# Binder swaps against a Sphingomonas CcdB family protein

The target is a CcdB family protein from Sphingomonas sp.

Target sequence: MAQFDAVKLRSGEFVVVLQSDLVDYLPTRLVAPLVPIDEAPSKVDRLNPIVTIDGRQYLIAVHLAATVPARQIGPTEMMLRDYDFMIKAALDILISGF

Starting minibinder: SNILYAIIEELYSINEKLLKYLKKNGGSKEDIEITKKMMDTLEELPKEIEKGNYTEVKLVLIEIITGIPMIAQ

Backbone model:
């Protein structure tokens, strides 16, 4: 499991790992939901990058980022590192207030 | 920026106090090691700031802030 991996939680939720590799020893992981585009809100902006995973489009709901226990993380379904600039830009919008 | 350095210093101080508390009150070896690793990470963040990696630094600080309560109980 590495930063920007798409994984399923034990609860079955599909998420992207935001957790920095610099703190991969923590017992927690910061994650954001991957929402199928047909279930997503009608208004999508830079805070919600769109990615393709196995031919399906998902919105990364960065504004819904949450912390889960590390043991909730399942196997990597896809590595989204090619989208790192886009995901980091969305994070920057969310956390630019400090 | 001055804010990032101030947050780094504050978190380092918090972790110093946490480390002393864990050692004095029978904290697990795992929790002690994680606390030491957080202090090491905080010492490296100024280098990331100098590289211009501000988003990654802010993310790391948020992740440390949220990780501390999990160690404390």
């Amino acid at each position: 499991m590495a930063q920007f991996d798409a994984v399923k939680l034990r609860s079955g939720e599909f998420v992207v790992v935001l957790q920095s590799d610099l703190v991969d020893y923590l017992p927690t992981r910061l994650v954001a939901p991957l929402v199928p585009i047909d279930e997503a809100p009608s208004k999508v902006d830079r805070l919600n990058p769109i990615v393709t995973i196995d031919g399906r489009q998902y919105l990364i709901a960065v504004h819904l980022a949450a912390t889960v226990p590390a043991r909730q993380i399942g196997p990597t379904e896809m590595m989204l590192r090619d989208y790192d600039f886009m995901i980091k830009a969305a994070l920057d919008i969310l956390i630019s207030g400090f | 920026s001055n804010i990032l350095y101030a947050i780094i210093e504050e978190l380092y101080s918090i972790n110093e106090k946490l480390l002393k508390y864990l050692k004095k009150n029978g904290g697990s070896k795992e929790d002690i090691e994680i606390t030491k690793k957080m202090m090491d990470t905080l010492e490296e963040l100024p280098k990331e700031i100098e590289k211009g990696n501000y988003t990654e630094v802010k993310l790391v600080l948020i992740e440390i802030i949220t990780g501390i309560p999990m160690i404390a109980q």

All structures and binding changes here were predicted by computer, not measured.

## Round 1

The first swap was Glu56 to Ile in binder helix 3, where the glutamate hydrogen-bonded to target Ser20. Predicted affinity decreased sharply, and the variant could not be placed reliably. Isoleucine's side chain cannot hydrogen-bond, so a polar anchor was probably lost.

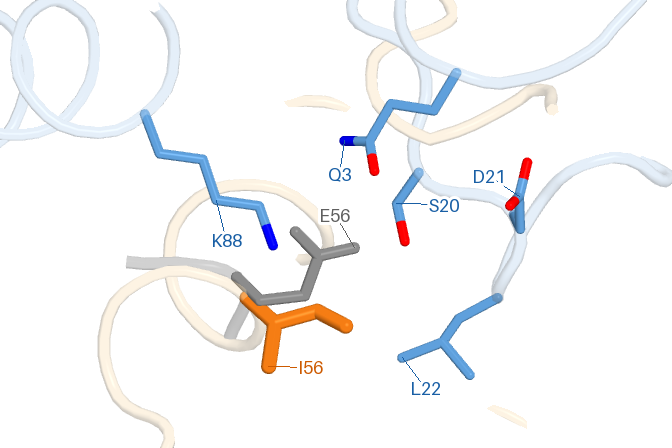
Glu56 to Ile, overlaid on the earlier pose near Ser20 and Lys88, with the old side chain gray, the new one orange and target residues blue. Here and below, any dashes link polar atoms that lie close in one sampled model; the text goes by what most predictions agree on, which may be fewer bonds.

## Round 2

Lys58 to Gly removed a helix 3 side chain that lay against target Ile95 and Phe98 and hydrogen-bonded to the Phe98 backbone. This was predicted to be severely damaging, leaving no trustworthy binding mode. Glycine replaces neither the aliphatic stem nor the amine, and may also loosen the helix.

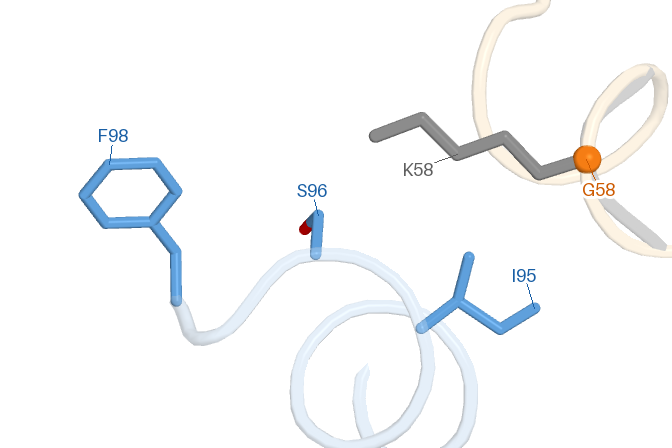
Lys58 to Gly beside target Ile95, Ser96 and Phe98.

## Round 3

Lys58 to Leu was paired with Glu63 to Arg. Also in helix 3, Glu63 touched target Gln19 and Val23 and hydrogen-bonded to the Ser20 backbone. The variant scored far below the starting design, with an uncertain placement. Losing the amine or adding a bulky cation could each be responsible.

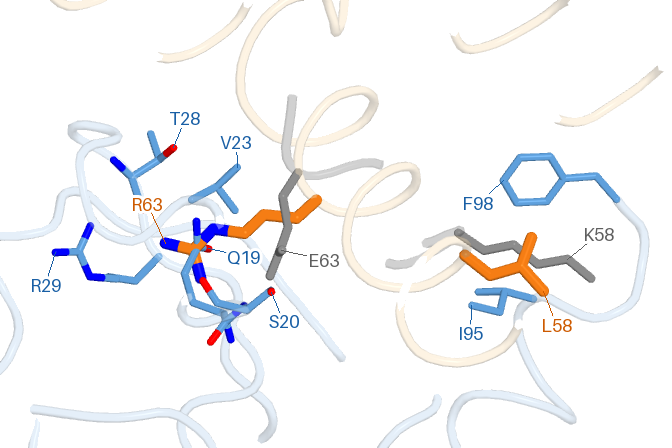
Lys58 to Leu and Glu63 to Arg, overlaid on the earlier pose near target Gln19, Ser20, Ile95 and Phe98.

## Round 4

Glu56 to Leu, at the partner of target Ser20, came with Leu59 to Phe, whose leucine grazed target Leu18, Leu30, Leu91 and Ile95. The pair was predicted to impair binding greatly, and no convincing complex emerged. This echoed round 1, though the ring may also have crowded the hydrophobic patch.

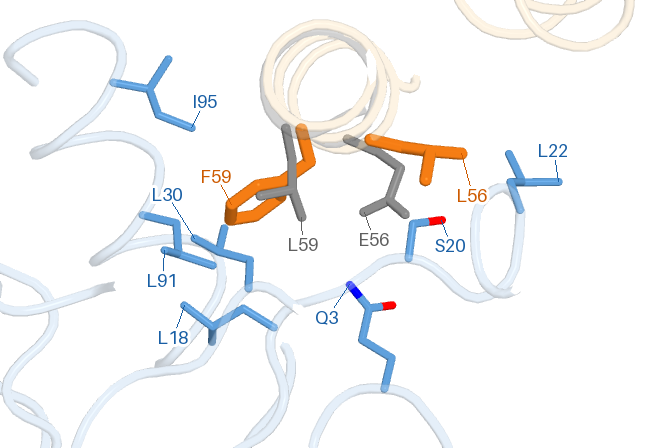
Glu56 to Leu and Leu59 to Phe near target Ser20, Leu30 and Leu91.

## Round 5

Helix 2 received Lys37 to Met and Leu45 to Trp. Lys37 rested on target Tyr25, with a backbone hydrogen bond to it, while Leu45 brushed target Leu22. Predicted affinity was much lower, and the docking was unresolved. Tryptophan may have been too large, but the lost charge could also have mattered.

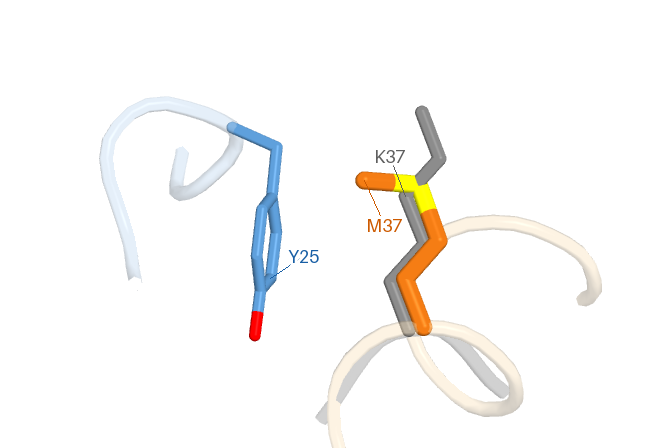
Lys37 to Met, overlaid on the earlier pose beside target Tyr25.

## Round 6

Lys58 to Glu reversed the charge beside target Ile95 and Phe98, and Met70 to Lys replaced a helix 3 residue resting on target Thr28. Together they were predicted to be highly damaging, again without a dependable pose. A carboxylate might be repelled by nearby target Asp92, although neither swap was isolated.

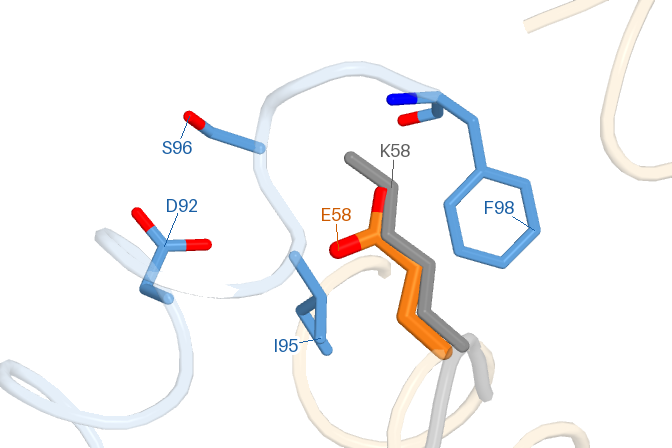
Lys58 to Glu, overlaid on the earlier pose near target Asp92, Ile95 and Phe98.

## Round 7

Glu63 to Gly removed the side chain that met target Gln19, Ser20 and Val23. It was predicted to improve binding, and this variant became the working design.

The glycine only skimmed the target, but binder Leu59 now settled on target Leu91 and binder Ile3 on Phe98, while binder Thr41 lost its hydrogen bond to the Leu22 backbone. Removing a partly buried charge may have let the helix seat better.

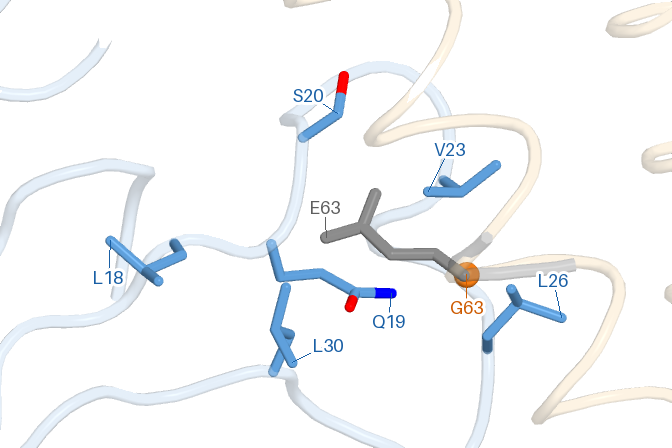
Glu63 to Gly near target Gln19, Ser20 and Val23.

## Round 8

Ile7 to Phe altered a helix 1 contact with target Phe98, and Ile34 to Met a helix 2 contact with target Tyr25. The result scored below the working design. Both contacts survived, and Met34 also reached target Leu26 and Pro27, but binder Ile62 left target Ile95. Extra bulk at Phe98 may have nudged helix 3 away.

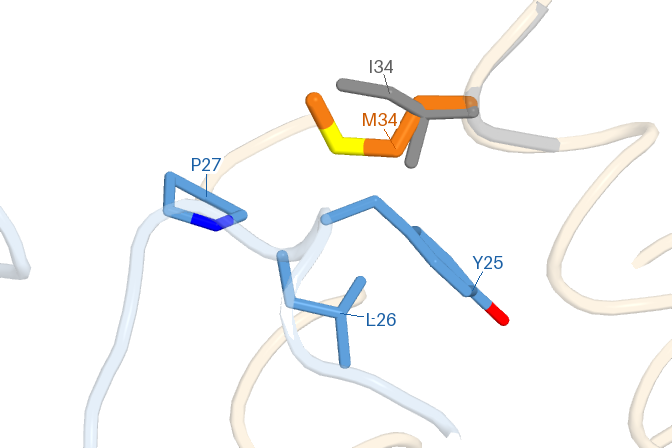
Ile34 to Met beside target Tyr25, Leu26 and Pro27.

## Round 9

Gly63 to Gln and Thr66 to Ile changed two helix 3 residues that lightly touched target Thr28, the first also near Gln19 and the second near Thr67. The pair was predicted to be tolerated, with essentially no change, and was not kept.

Gln63 hydrogen-bonded to target Gln19 and the Ser20 backbone, while Ile66 made little contact. Binder Ile3 and Leu4 left target Phe98, so gains and losses perhaps cancelled. A neutral side chain could apparently fit at 63.

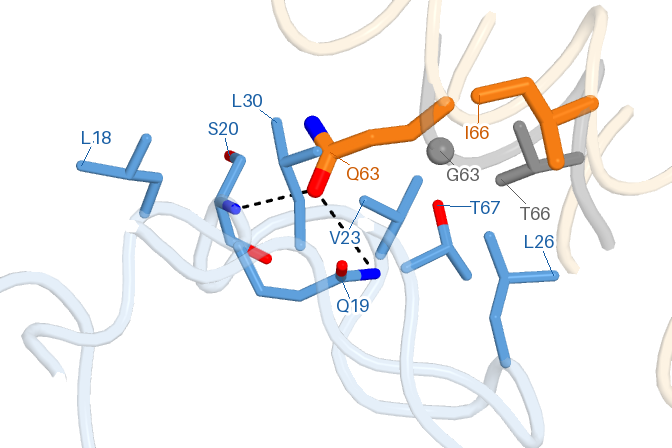
Gly63 to Gln and Thr66 to Ile near target Gln19, Ser20 and Thr67.

## Round 10

Lys37 to Arg, against target Tyr25, accompanied Gly67 to Ala in helix 3, where the glycine hardly reached target Thr28. Predicted affinity increased, and both swaps entered the working design.

Arg37 kept the lysine's contacts, and Ala67 added one with target Leu26. Its methyl plausibly filled a gap and steadied the helix, though arginine may share the credit.

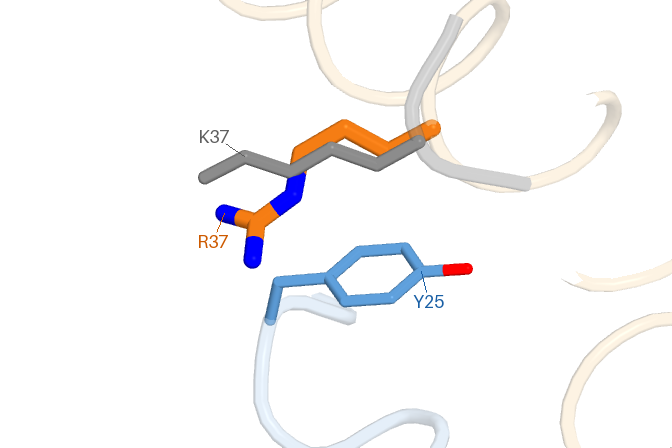
Lys37 to Arg beside target Tyr25.

## Round 11

Leu59 to Met and Thr66 to Asn replaced residues lying against target Leu91 and Thr67, respectively. These swaps were predicted to impair binding. Met59 added target Leu18 and Asn66 hydrogen-bonded to Thr67, yet binder Glu56 lost a hydrogen bond to target Gln3. The new contacts may have disturbed that anchor.

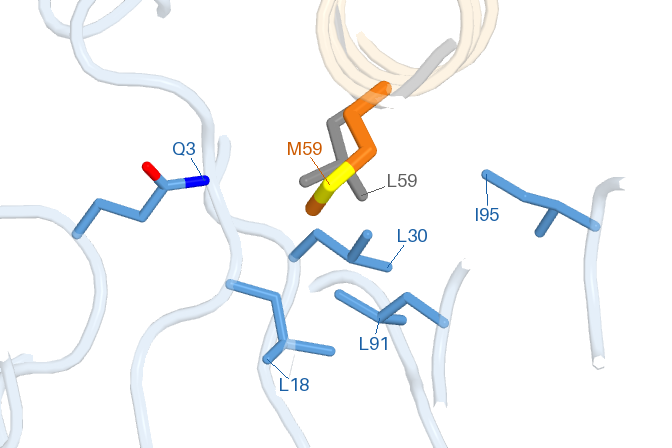
Leu59 to Met among target Leu18, Leu30, Leu91 and Ile95.

## Round 12

Next came Ile3 to Ala in helix 1 and Glu48 to Arg in helix 2, at residues by then only brushing target Phe98 and Leu22, respectively. The variant scored level with the working design, which was retained. Ala3 made no lasting contact and Arg48 leaned on Leu22, suggesting peripheral positions or offsetting effects.

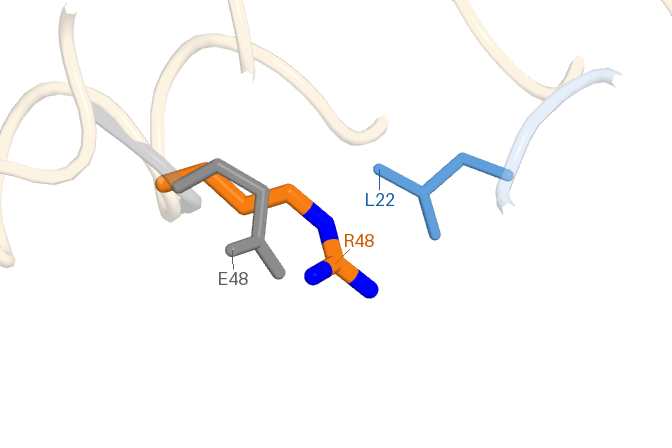
Glu48 to Arg beside target Leu22.

## Round 13

Arg37 to Met, on target Tyr25, was combined with Val60 to Thr, at a helix 3 contact with target Leu22. Predicted affinity was lower.

Met37 preserved the Tyr25 contacts. Thr60 traded Leu22 for target Val23 and a hydrogen bond to Ser20, and binder Met70 slipped off target Pro27. A hydroxyl may suit this greasy spot poorly, though the charge at 37 was also gone.

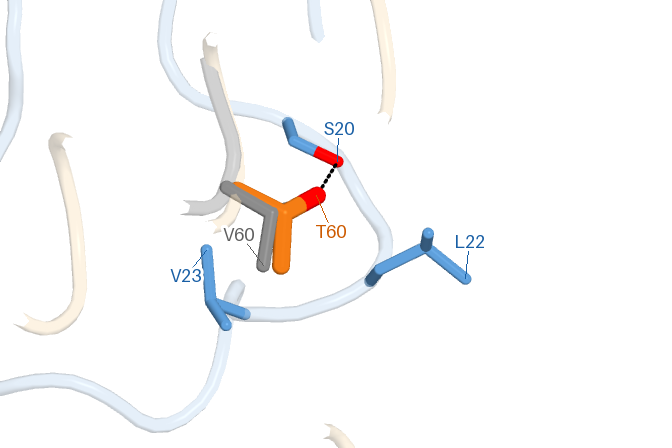
Val60 to Thr near target Ser20, Leu22 and Val23.

## Round 14

Gly63 to Ala and Ala67 to Gly moved a methyl one helical turn, from a contact with target Leu26 to a site skimming Gln19. The variant scored far below the working design.

Ala63 made only glancing contacts, Gly67 none that persisted, and binder Met70 lost target Pro27. Losing the Leu26 contact probably contributed. Still, round 9 accommodated Gln63 alongside Gly67, so the contacts do not explain so large a drop.

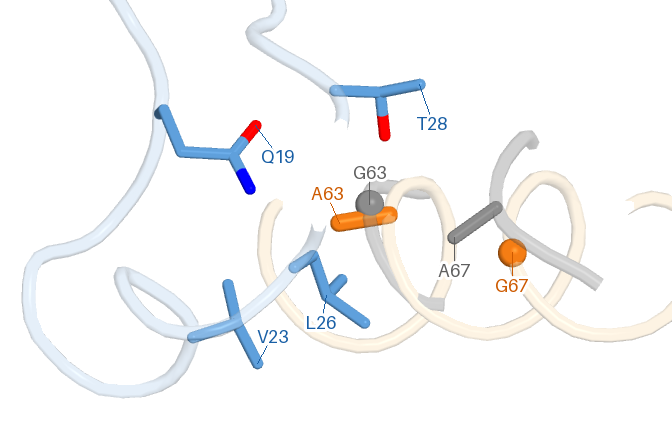
Gly63 to Ala and Ala67 to Gly near target Gln19, Val23 and Leu26.

## Round 15

Ile3 to Arg changed the faint contact with target Phe98, and Met70 to Tyr changed a residue lying across target Pro27 and Thr28. The combination was predicted to be advantageous and became the working design.

Tyr70 kept both contacts, added target Pro69 and hydrogen-bonded to Arg71, while binder Ile62 gained target Leu30. Arg3 merely grazed target Gly97. A ring against two prolines seems the likelier cause, though it was not tested alone.

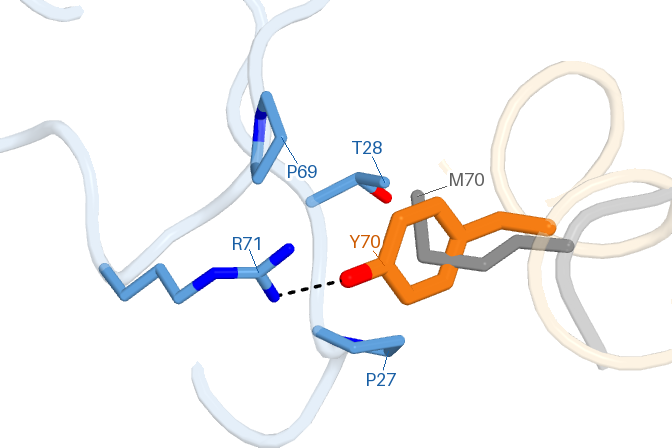
Met70 to Tyr among target Pro27, Thr28, Pro69 and Arg71.

## Round 16

Thr66 to Leu replaced a residue now hydrogen-bonded to target Thr67, and Tyr70 to Arg replaced the ring between target Pro27 and Pro69. Predicted affinity decreased.

Leu66 still touched Thr67 but without the bond, Arg70 kept only faint contacts, and binder Ile62 left target Leu30. Lost ring packing, the missing hydrogen bonds and repulsion from target Arg71 could all have contributed.

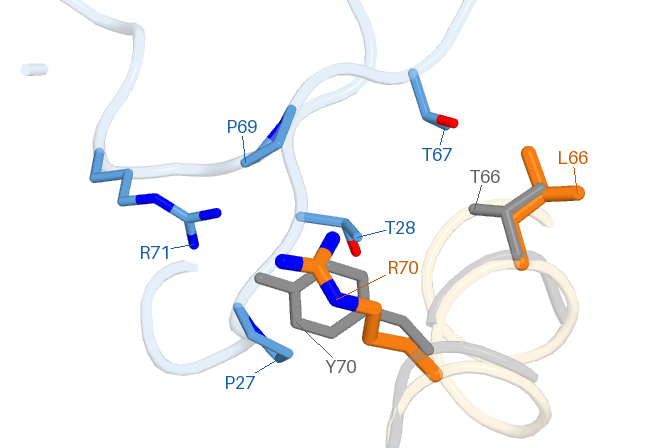
Thr66 to Leu and Tyr70 to Arg near target Pro27, Thr67, Pro69 and Arg71.

## What this target wants

The best design came from round 15 and carried Arg3, Arg37, Gly63, Ala67 and Tyr70. Its predicted affinity was far higher than at the start, with a confidently modelled interface.

Final sequence: SNRLYAIIEELYSINEKLLKYLKKNGGSKEDIEITKRMMDTLEELPKEIEKGNYTEVKLVLIGIITAIPYIAQ

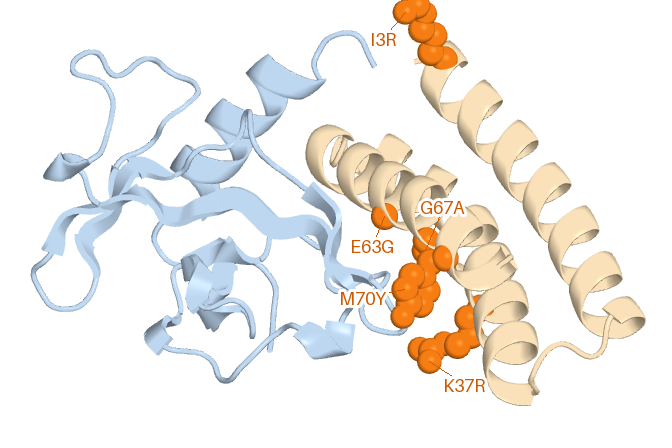
The final complex, with the target pale blue, the binder pale orange and the changed side chains as orange spheres.

The predictions favored two charged anchors on binder helix 3, each supported by a single swap. Glu56 hydrogen-bonded to target Gln3 and Ser20 and formed a salt bridge with Lys88. Lys58 lay along target Ile95 and Phe98, bonding to the Ile95 backbone.

Around them, the predictions favored aliphatic binder residues: Leu59 on target Leu91, Val60 on Leu22, Ile64 on Val23, and Ile7, Leu61 and Ile62 around Phe98. On helix 2, Ile34, Arg37, Met38 and Thr41 gathered around target Tyr25. Several of these were never varied.

Further along helix 3, the preferred pattern was glycine at 63, with neutral glutamine apparently tolerated, a small methyl at 67 for target Leu26, and hydroxyl-bearing Thr66 and Tyr70 for target Thr67 and Arg71, with the ring against the prolines.

The predictions argued against replacing Lys58, putting hydrophobes at 56 or keeping glutamate at 63. Less certainly, since these came in pairs, they disfavored cations at 63 or 70, methionine at 37, threonine at 60, and extra bulk at 7, 45 or 59.